Minibinder design against a Xanthomonadales Xre/MbcA/ParS-like antitoxin protein

The target was an antitoxin Xre/MbcA/ParS-like toxin-binding domain-containing protein from Xanthomonadales, or possibly one domain of it.

Target sequence: MNESGDSDDRARGGRTSVFHTARRRREQLLARGWPTAQDLAELLTGHGLTPDVAALRESGALLGAWSAADRAFVYPDCQFDREGHLLSAIRPLLTMLPAGGDPGGWRRVFWLYGPRDALDGQTPAHWLSRDPDRVLALAQLEFGVPAPRT

Starting binder, a helical design of 64 residues: SKKEKKKKIKEIVEEIIDLFQDLLANAPEKKLQYFYKLFKKAIEKGDIGALEVLLKEIKEYLKQ

Structure prediction before any mutation:
Amino acid sequence: MNESGDSDDRARGGRTSVFHTARRRREQLLARGWPTAQDLAELLTGHGLTPDVAALRESGALLGAWSAADRAFVYPDCQFDREGHLLSAIRPLLTMLPAGGDPGGWRRVFWLYGPRDALDGQTPAHWLSRDPDRVLALAQLEFGVPAPRT
Amino acid sequence: SKKEKKKKIKEIVEEIIDLFQDLLANAPEKKLQYFYKLFKKAIEKGDIGALEVLLKEIKEYLKQ
């Protein structure tokens, strides 16, 4: 298995290396090929819903990640079950995660895709469909926020 | 020209959103919230001038 040789450049720098590392991580995650707003609108219409994907994102019901290359939001697929339904845990989770100052959604995305020892070395994104209560409990612990409102 | 104004706003907003990813990596929380408050206000009013000033301020901040 070959890995990228770019990791060695991070050892050289301070602030500039932090910018390059964050951009590289965003690009790596976007390469997973997350659905677009159009993809989701088609999926939700097929389930008998008439969704405004942007309104769901803006209301805190759905997490979007800004793609600079596409000049558009894409939607991390960890939010959906195998049948394409939005997980019910998403809204309470997004209520707990800090969102201020993050119009592009990447603060929350990096939290979702960051491995945790408390999660057996896996990410919150990995557990979200498998054991959503575990992810919600972790968010509660890390941010010390009361239980999500209903 | 109304269509041109809407396109200009969209382009500036997209560039500002892109720069916020860099602010997340580099800016203290109070500075991040300051820029975000200005951003929300300018979008709500459709204020191209405020958006242009904000874009320049974020760019200058990130150069440091």

The site on the target combined helical residues (Phe19, Arg26, Trp106, Arg107), strand residues (Trp66, Arg71) and a loop running through Gly100, Gly101 and Pro103. The binder met it with helices 1 and 2. All structures and effects on binding described here were computed predictions, not measurements. Each round made one or more substitutions in the incumbent, the best design up to that point, and was compared with it.

Round 1. L24Y+N26H scored far below the incumbent. In binder helix 1, Leu24 had rested against the target's Trp106 and Arg107, whereas tyrosine lost Trp106 and lay against Arg107 and Phe110. Asn26 had only grazed target Phe19, while histidine packed against both it and Arg15, and binder Asp18 picked up target Ala68. The added contacts did not make a better design. The ring at 24 may have been too bulky, but the two effects could not be separated.

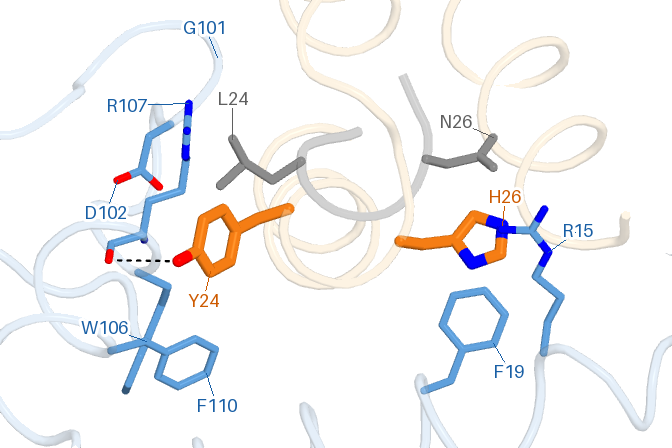
L24Y+N26H near target Arg15, Phe19, Trp106, Arg107 and Phe110, with old side chains in gray, new ones in orange and target residues in blue. The close-ups each come from a single predicted structure, whose polar contacts are dashed; the description keeps to bonds found in a majority of the models.

Round 2. I17P+Q33K ranked far lower than the incumbent, and the model could not place the binder with confidence. Ile17, in helix 1, had packed against the target's Trp66 and Pro103. Gln33, in helix 2, had lain on target Gly100 and hydrogen-bonded to its backbone. Proline lacks the amide hydrogen that a helix needs, which made it the likelier cause, although neither substitution was tested alone.

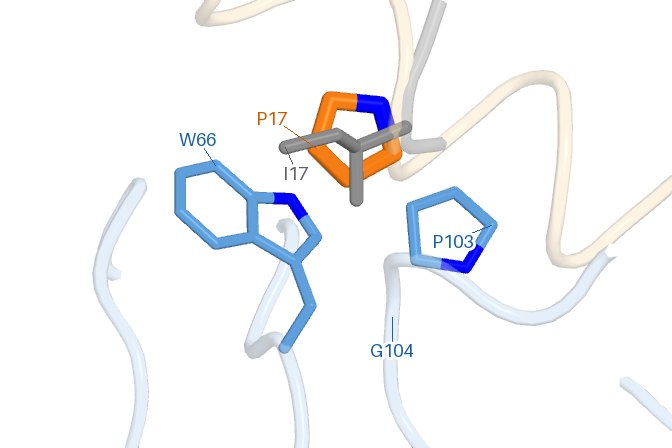
I17P with target Trp66, Pro103 and Gly104.

Round 3. Q64F was predicted to be harmless, with about the same rank as the incumbent. The binder's C-terminal glutamine had made no lasting contact, and phenylalanine reached the target's Phe19. Aromatic rings pair well, but a contact from a presumably mobile chain end may have been worth little. Gln64 was retained.

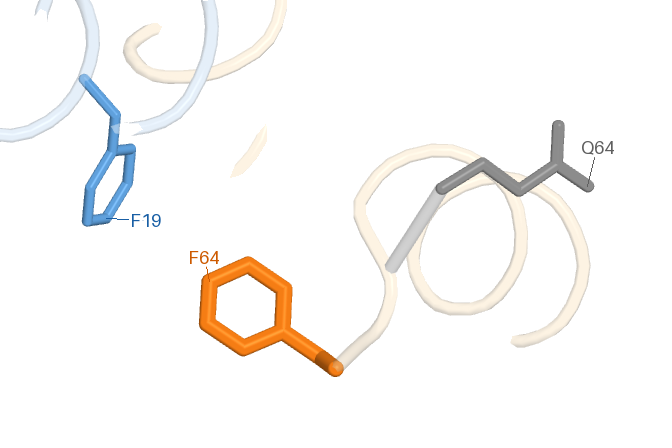
Q64F beside target Phe19, with the old binder laid onto the new pose.

Round 4. E29D scored about level with the incumbent. Glutamate and aspartate at this helix 2 position both formed a salt bridge with the target's Arg107. The long, flexible arginine could probably adjust to an acid one carbon shorter. Glu29 stayed.

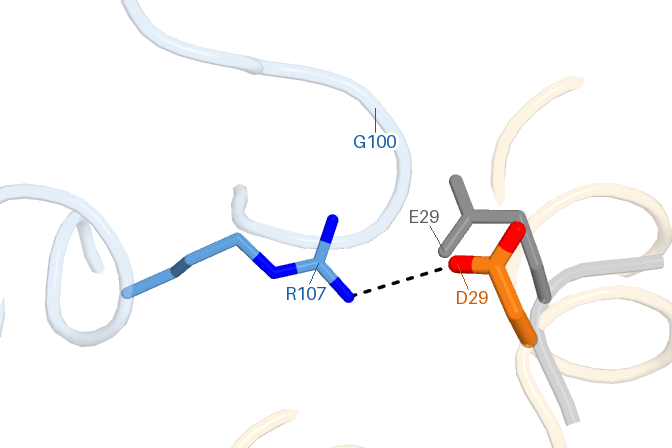
E29D with target Gly100 and Arg107.

Round 5. L24V ranked neither higher nor lower to any clear degree. The smaller valine kept the target's Arg107 but no longer reached Trp106. Meanwhile, binder Gln21 gained a hydrogen bond to Trp106 and a backbone hydrogen bond with target Arg26, and binder Asn26 settled against target Val18. These gains may have offset the lost packing. The incumbent kept Leu24.

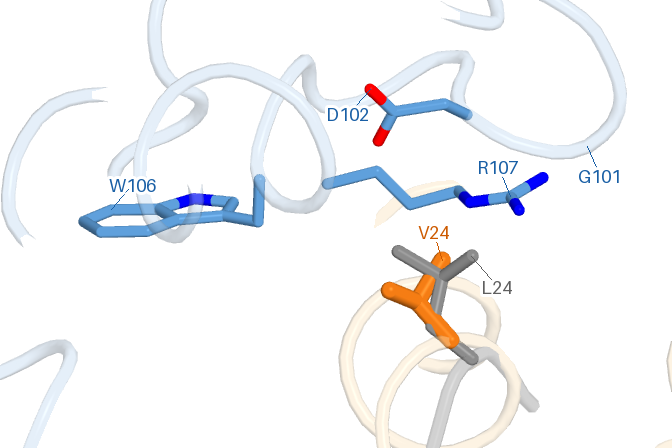
L24V with target Gly101, Asp102, Trp106 and Arg107.

Round 6. L24F was predicted to be very harmful. Where leucine had fitted against the target's Trp106 and Arg107, phenylalanine left the binder without a reliable placement. Taken with the tolerated valine and the poor showing of the tyrosine design in round 1, this suggested room for an aliphatic side chain but not for a rigid aromatic ring.

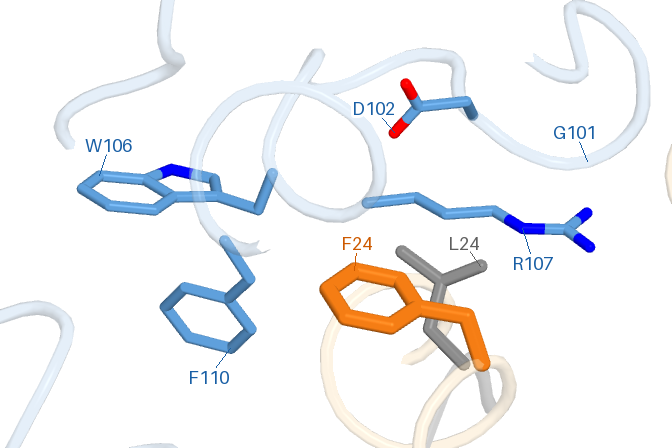
L24F with target Asp102, Trp106, Arg107 and Phe110.

Round 7. F20I scored far below the incumbent. Phe20, in helix 1, had covered Gly101 and Pro103 of the target loop, and with isoleucine no dependable complex was predicted. Glycine exposes its backbone and proline offers a nonpolar ring, and both suit a flat aromatic partner. A shorter, branched side chain probably could not cover that surface.

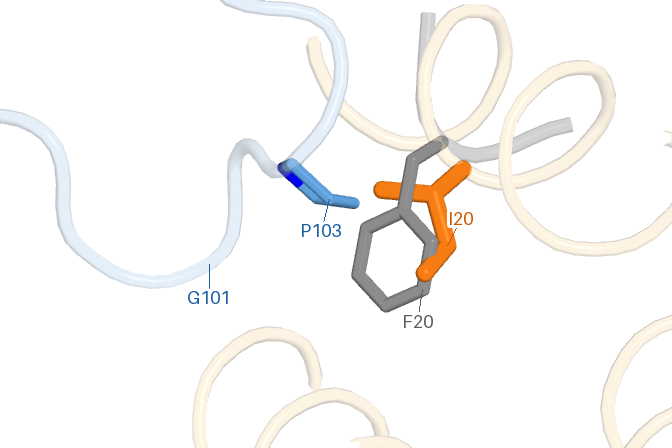
F20I with target Gly101 and Pro103.

Round 8. E15D ranked higher and became the incumbent. Glu15, in helix 1, had made no persistent contact with the target, whereas aspartate formed a salt bridge with its Arg71. Since the charge was unchanged, the gain probably came from geometry, with the shorter side chain holding its carboxylate where the arginine could meet it.

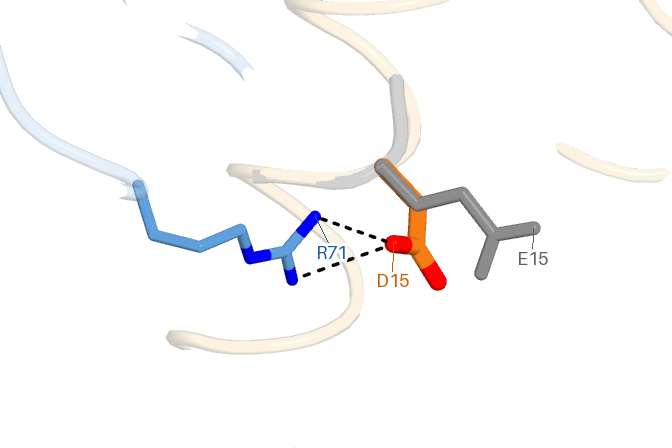
E15D with target Arg71.

Round 9. D22E scored below the incumbent, which now carried Asp15. Both acids at this helix 1 position packed against the target's Phe19, so the contacts did not explain the drop. Lengthening an acid was evidently not a neutral change here, and Asp22 remained.

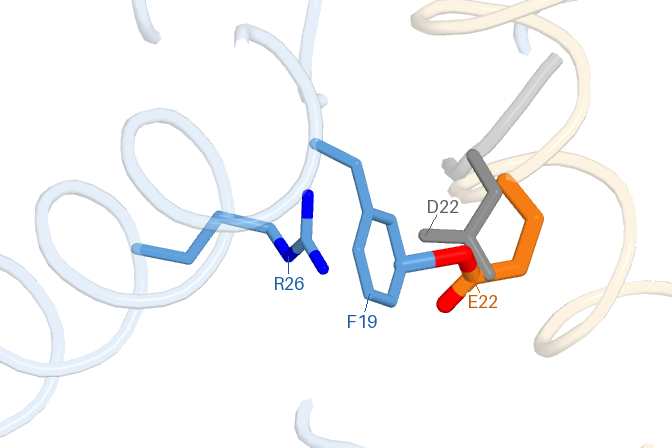
D22E with target Phe19 and Arg26.

Round 10. Y36R ranked far lower. From helix 2, Tyr36 had lain across the target's Gly100, Gly101 and Pro103, and the arginine variant yielded no trustworthy binding arrangement. The loop probably needed the broad face of the ring, as it seemed to at position 20. A positive charge may also have been unwelcome at a site already rich in arginine.

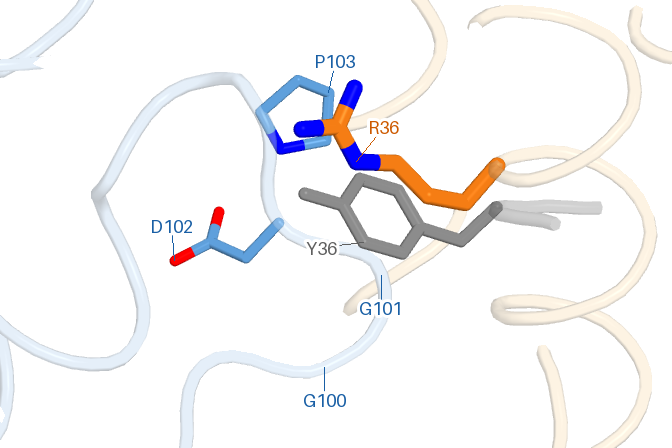
Y36R with target Gly100, Gly101, Asp102 and Pro103.

Round 11. L32S was predicted to be harmful. Leu32, in helix 2, had packed against the target's Gly101, which serine hardly reached. The neighboring Gln33 also lost its packing and hydrogen bond with target Gly100, although binder Leu24 gained a contact with target Asp102. The leucine's nonpolar bulk seemed to help seat helix 2 on the loop, and it was kept.

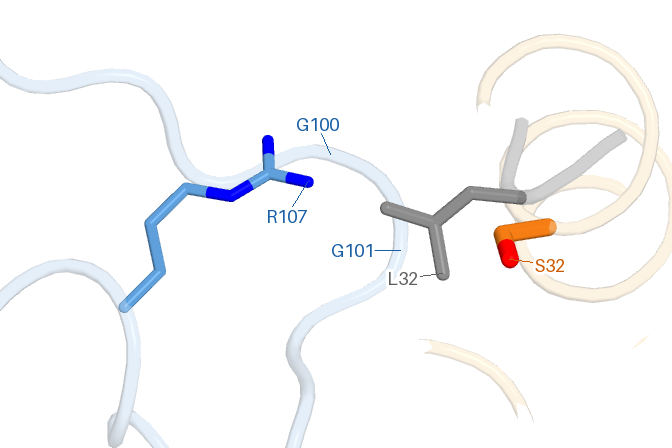
L32S with target Gly100, Gly101 and Arg107.

Round 12. E14Y scored above the incumbent and replaced it. Glu14, in helix 1, had packed against the target's Trp66 and Arg71 and formed a salt bridge with the latter. Tyrosine kept the packing and gave up the bridge, but binder Glu11 formed a new one to the same arginine. An aromatic ring suits both an indole and a guanidinium group, so the design probably gained better packing while nearby acids satisfied the charge.

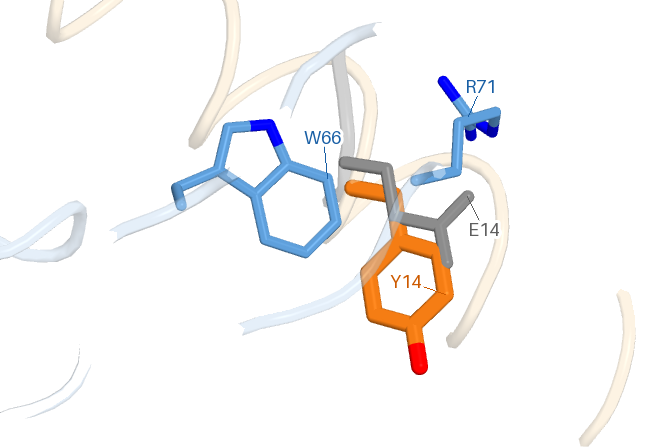
E14Y with target Trp66 and Arg71.

Round 13. K63A was predicted to be harmless but no help against the incumbent, now carrying Tyr14 and Asp15. Neither lysine nor alanine at this helix 3 position held a contact with the target, consistent with a side chain outside the interface. The substitution was not carried forward.

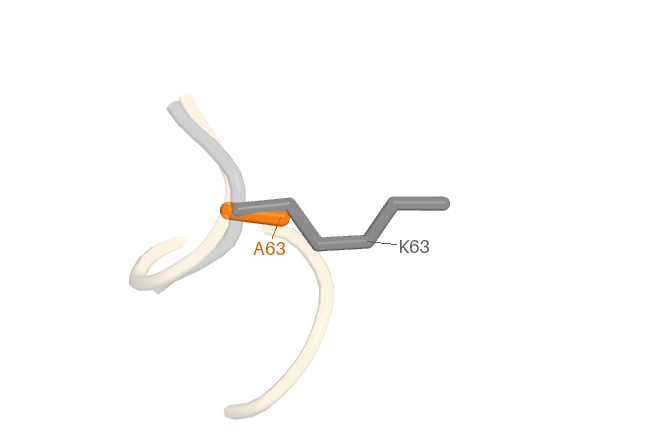
K63A, with no target residue close enough to be drawn.

Round 14. D15W ranked far lower than the incumbent. The salt bridge from Asp15 to the target's Arg71 disappeared, and tryptophan only brushed the arginine. Binder Glu11 also lost a backbone hydrogen bond with Arg71. Glu15 had lacked the bridge too, so the large indole may have done further damage by disturbing the arrangement around that arginine. The aromatic swap that helped at 14 did not transfer to its neighbor.

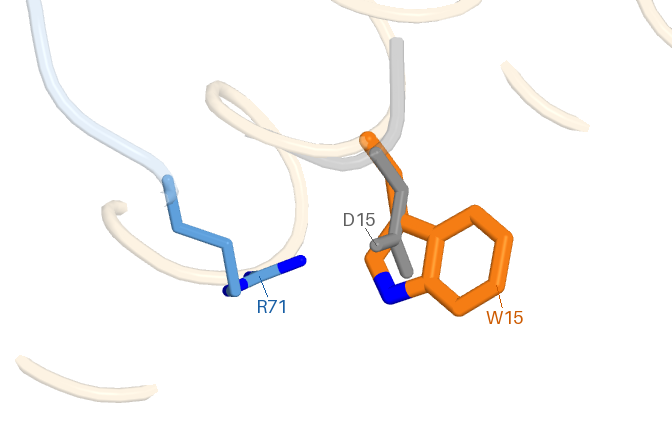
D15W with target Arg71.

Round 15. F20L+L62I scored below the incumbent. Leucine at 20 kept the target's Pro103 but lost Gly101, and isoleucine at 62, in helix 3, lost a faint contact with target Phe19. Binder Leu32 also came off Gly101, and hydrogen bonds from binder Glu11 to Arg71 and Gln21 to Trp106 disappeared. New salt bridges from binder Asp22 to target Arg23 and Arg26, and a backbone hydrogen bond between Gln21 and Arg26, did not compensate. Poorer loop coverage was a plausible cause, though L62I may have contributed.

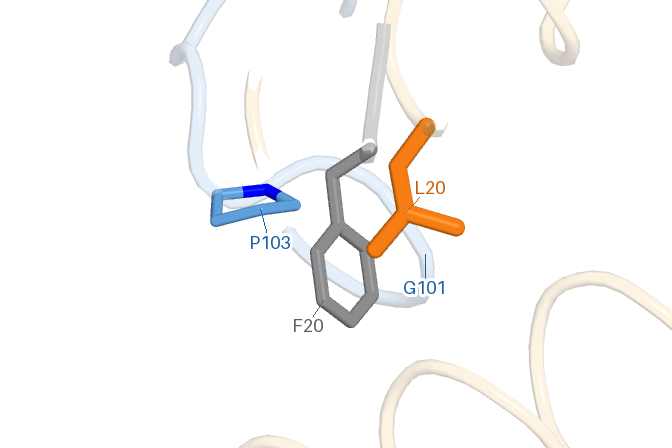
F20L with target Gly101 and Pro103.

Round 16. F20A was predicted to be strongly harmful. Alanine still touched the target's Pro103 but not Gly101, and binder Gln33 lost both its packing and its hydrogen bond at target Gly100. Designs with isoleucine, leucine or alanine at 20 had all fallen behind, suggesting that the phenyl ring both covered the loop and helped hold helix 2 against it.

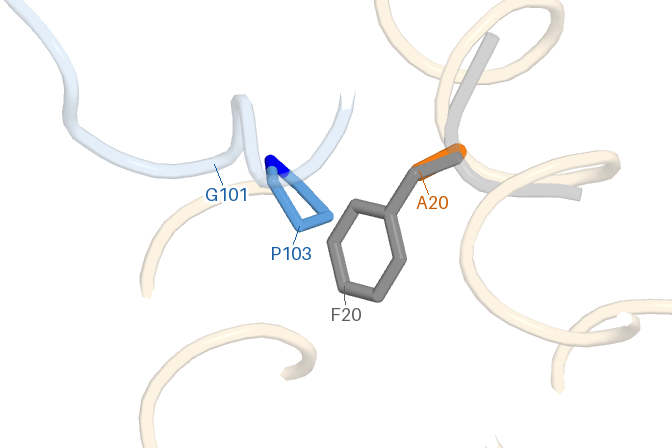
F20A with target Gly101 and Pro103.

Round 17. A25V+N26V ranked higher and took over as the incumbent. In helix 1, Ala25 had only skimmed the target's Val18, whereas valine packed against Val18 and Phe19. Asn26, which lay against Phe19 in the outgoing incumbent, gave way to a valine that also reached target Arg15. Compact nonpolar groups probably suited this hydrophobic face of the target helix and the aliphatic stem of the arginine. Neither substitution could be credited alone.

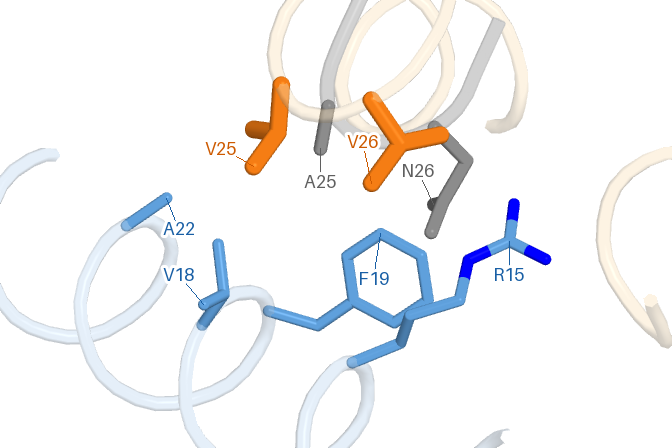
A25V+N26V with target Arg15, Val18, Phe19 and Ala22.

Round 18. Q33M scored about the same as the incumbent. Methionine preserved the packing on the target's Gly100 without the hydrogen bond, suggesting that this bond was dispensable. Elsewhere, binder Asp22 gained a salt bridge with target Arg26 and binder Leu24 touched target Asp102, while binder Leu62 traded a backbone hydrogen bond with Arg15 for packing on Phe19. Gln33 was retained.

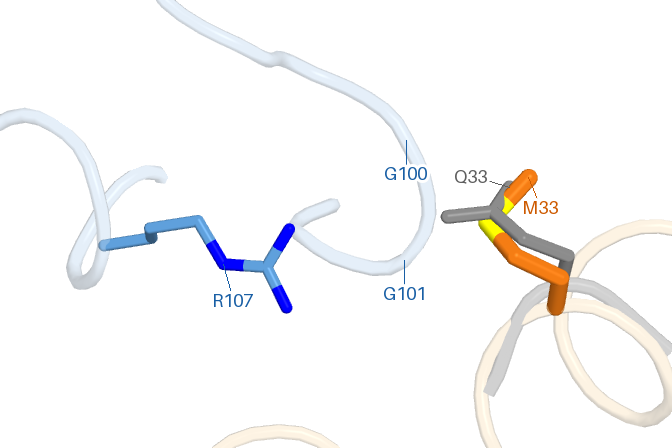
Q33M with target Gly100, Gly101 and Arg107.

The best design overall came from round 17 and carried E14Y+E15D+A25V+N26V. It ranked far higher than the starting binder, and its interface was predicted with confidence.

Final sequence: SKKEKKKKIKEIVYDIIDLFQDLLVVAPEKKLQYFYKLFKKAIEKGDIGALEVLLKEIKEYLKQ

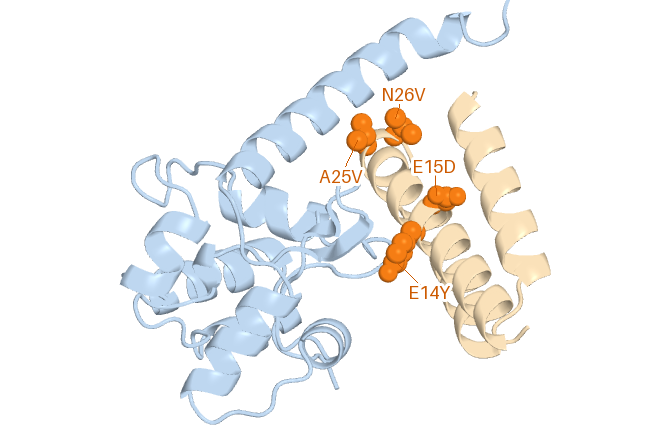
The whole final complex, with the target in pale blue, the binder in pale orange and side chains that differ from the start as orange spheres.

The predictions favored a binder that covered the target's Gly100 to Pro103 loop with aromatic rings at positions 20 and 36, supported by Leu32. Ile17 and Phe39 also packed on target Pro103, while position 33 accepted glutamine or methionine. At the target's Trp66 and Arg71, the preferred arrangement was tyrosine at 14 and a short acid at 15, with binder Glu11 and Asp18 also pairing with the arginine. Near target Trp106 and Arg107, the favored designs had leucine or valine at 24, either acid at 29, and the untested Gln21. The target helix bearing Arg15, Val18 and Phe19 was best matched by valines at 25 and 26 together, with aspartate at 22.

The predictions disfavored smaller aliphatic residues at 20, arginine at 36, serine at 32, an aromatic ring at 24, tryptophan at 15, glutamate at 22 and, probably, proline within helix 1. The substitutions tried at 63 and 64 made little difference, and an added contact did not by itself signal better predicted binding.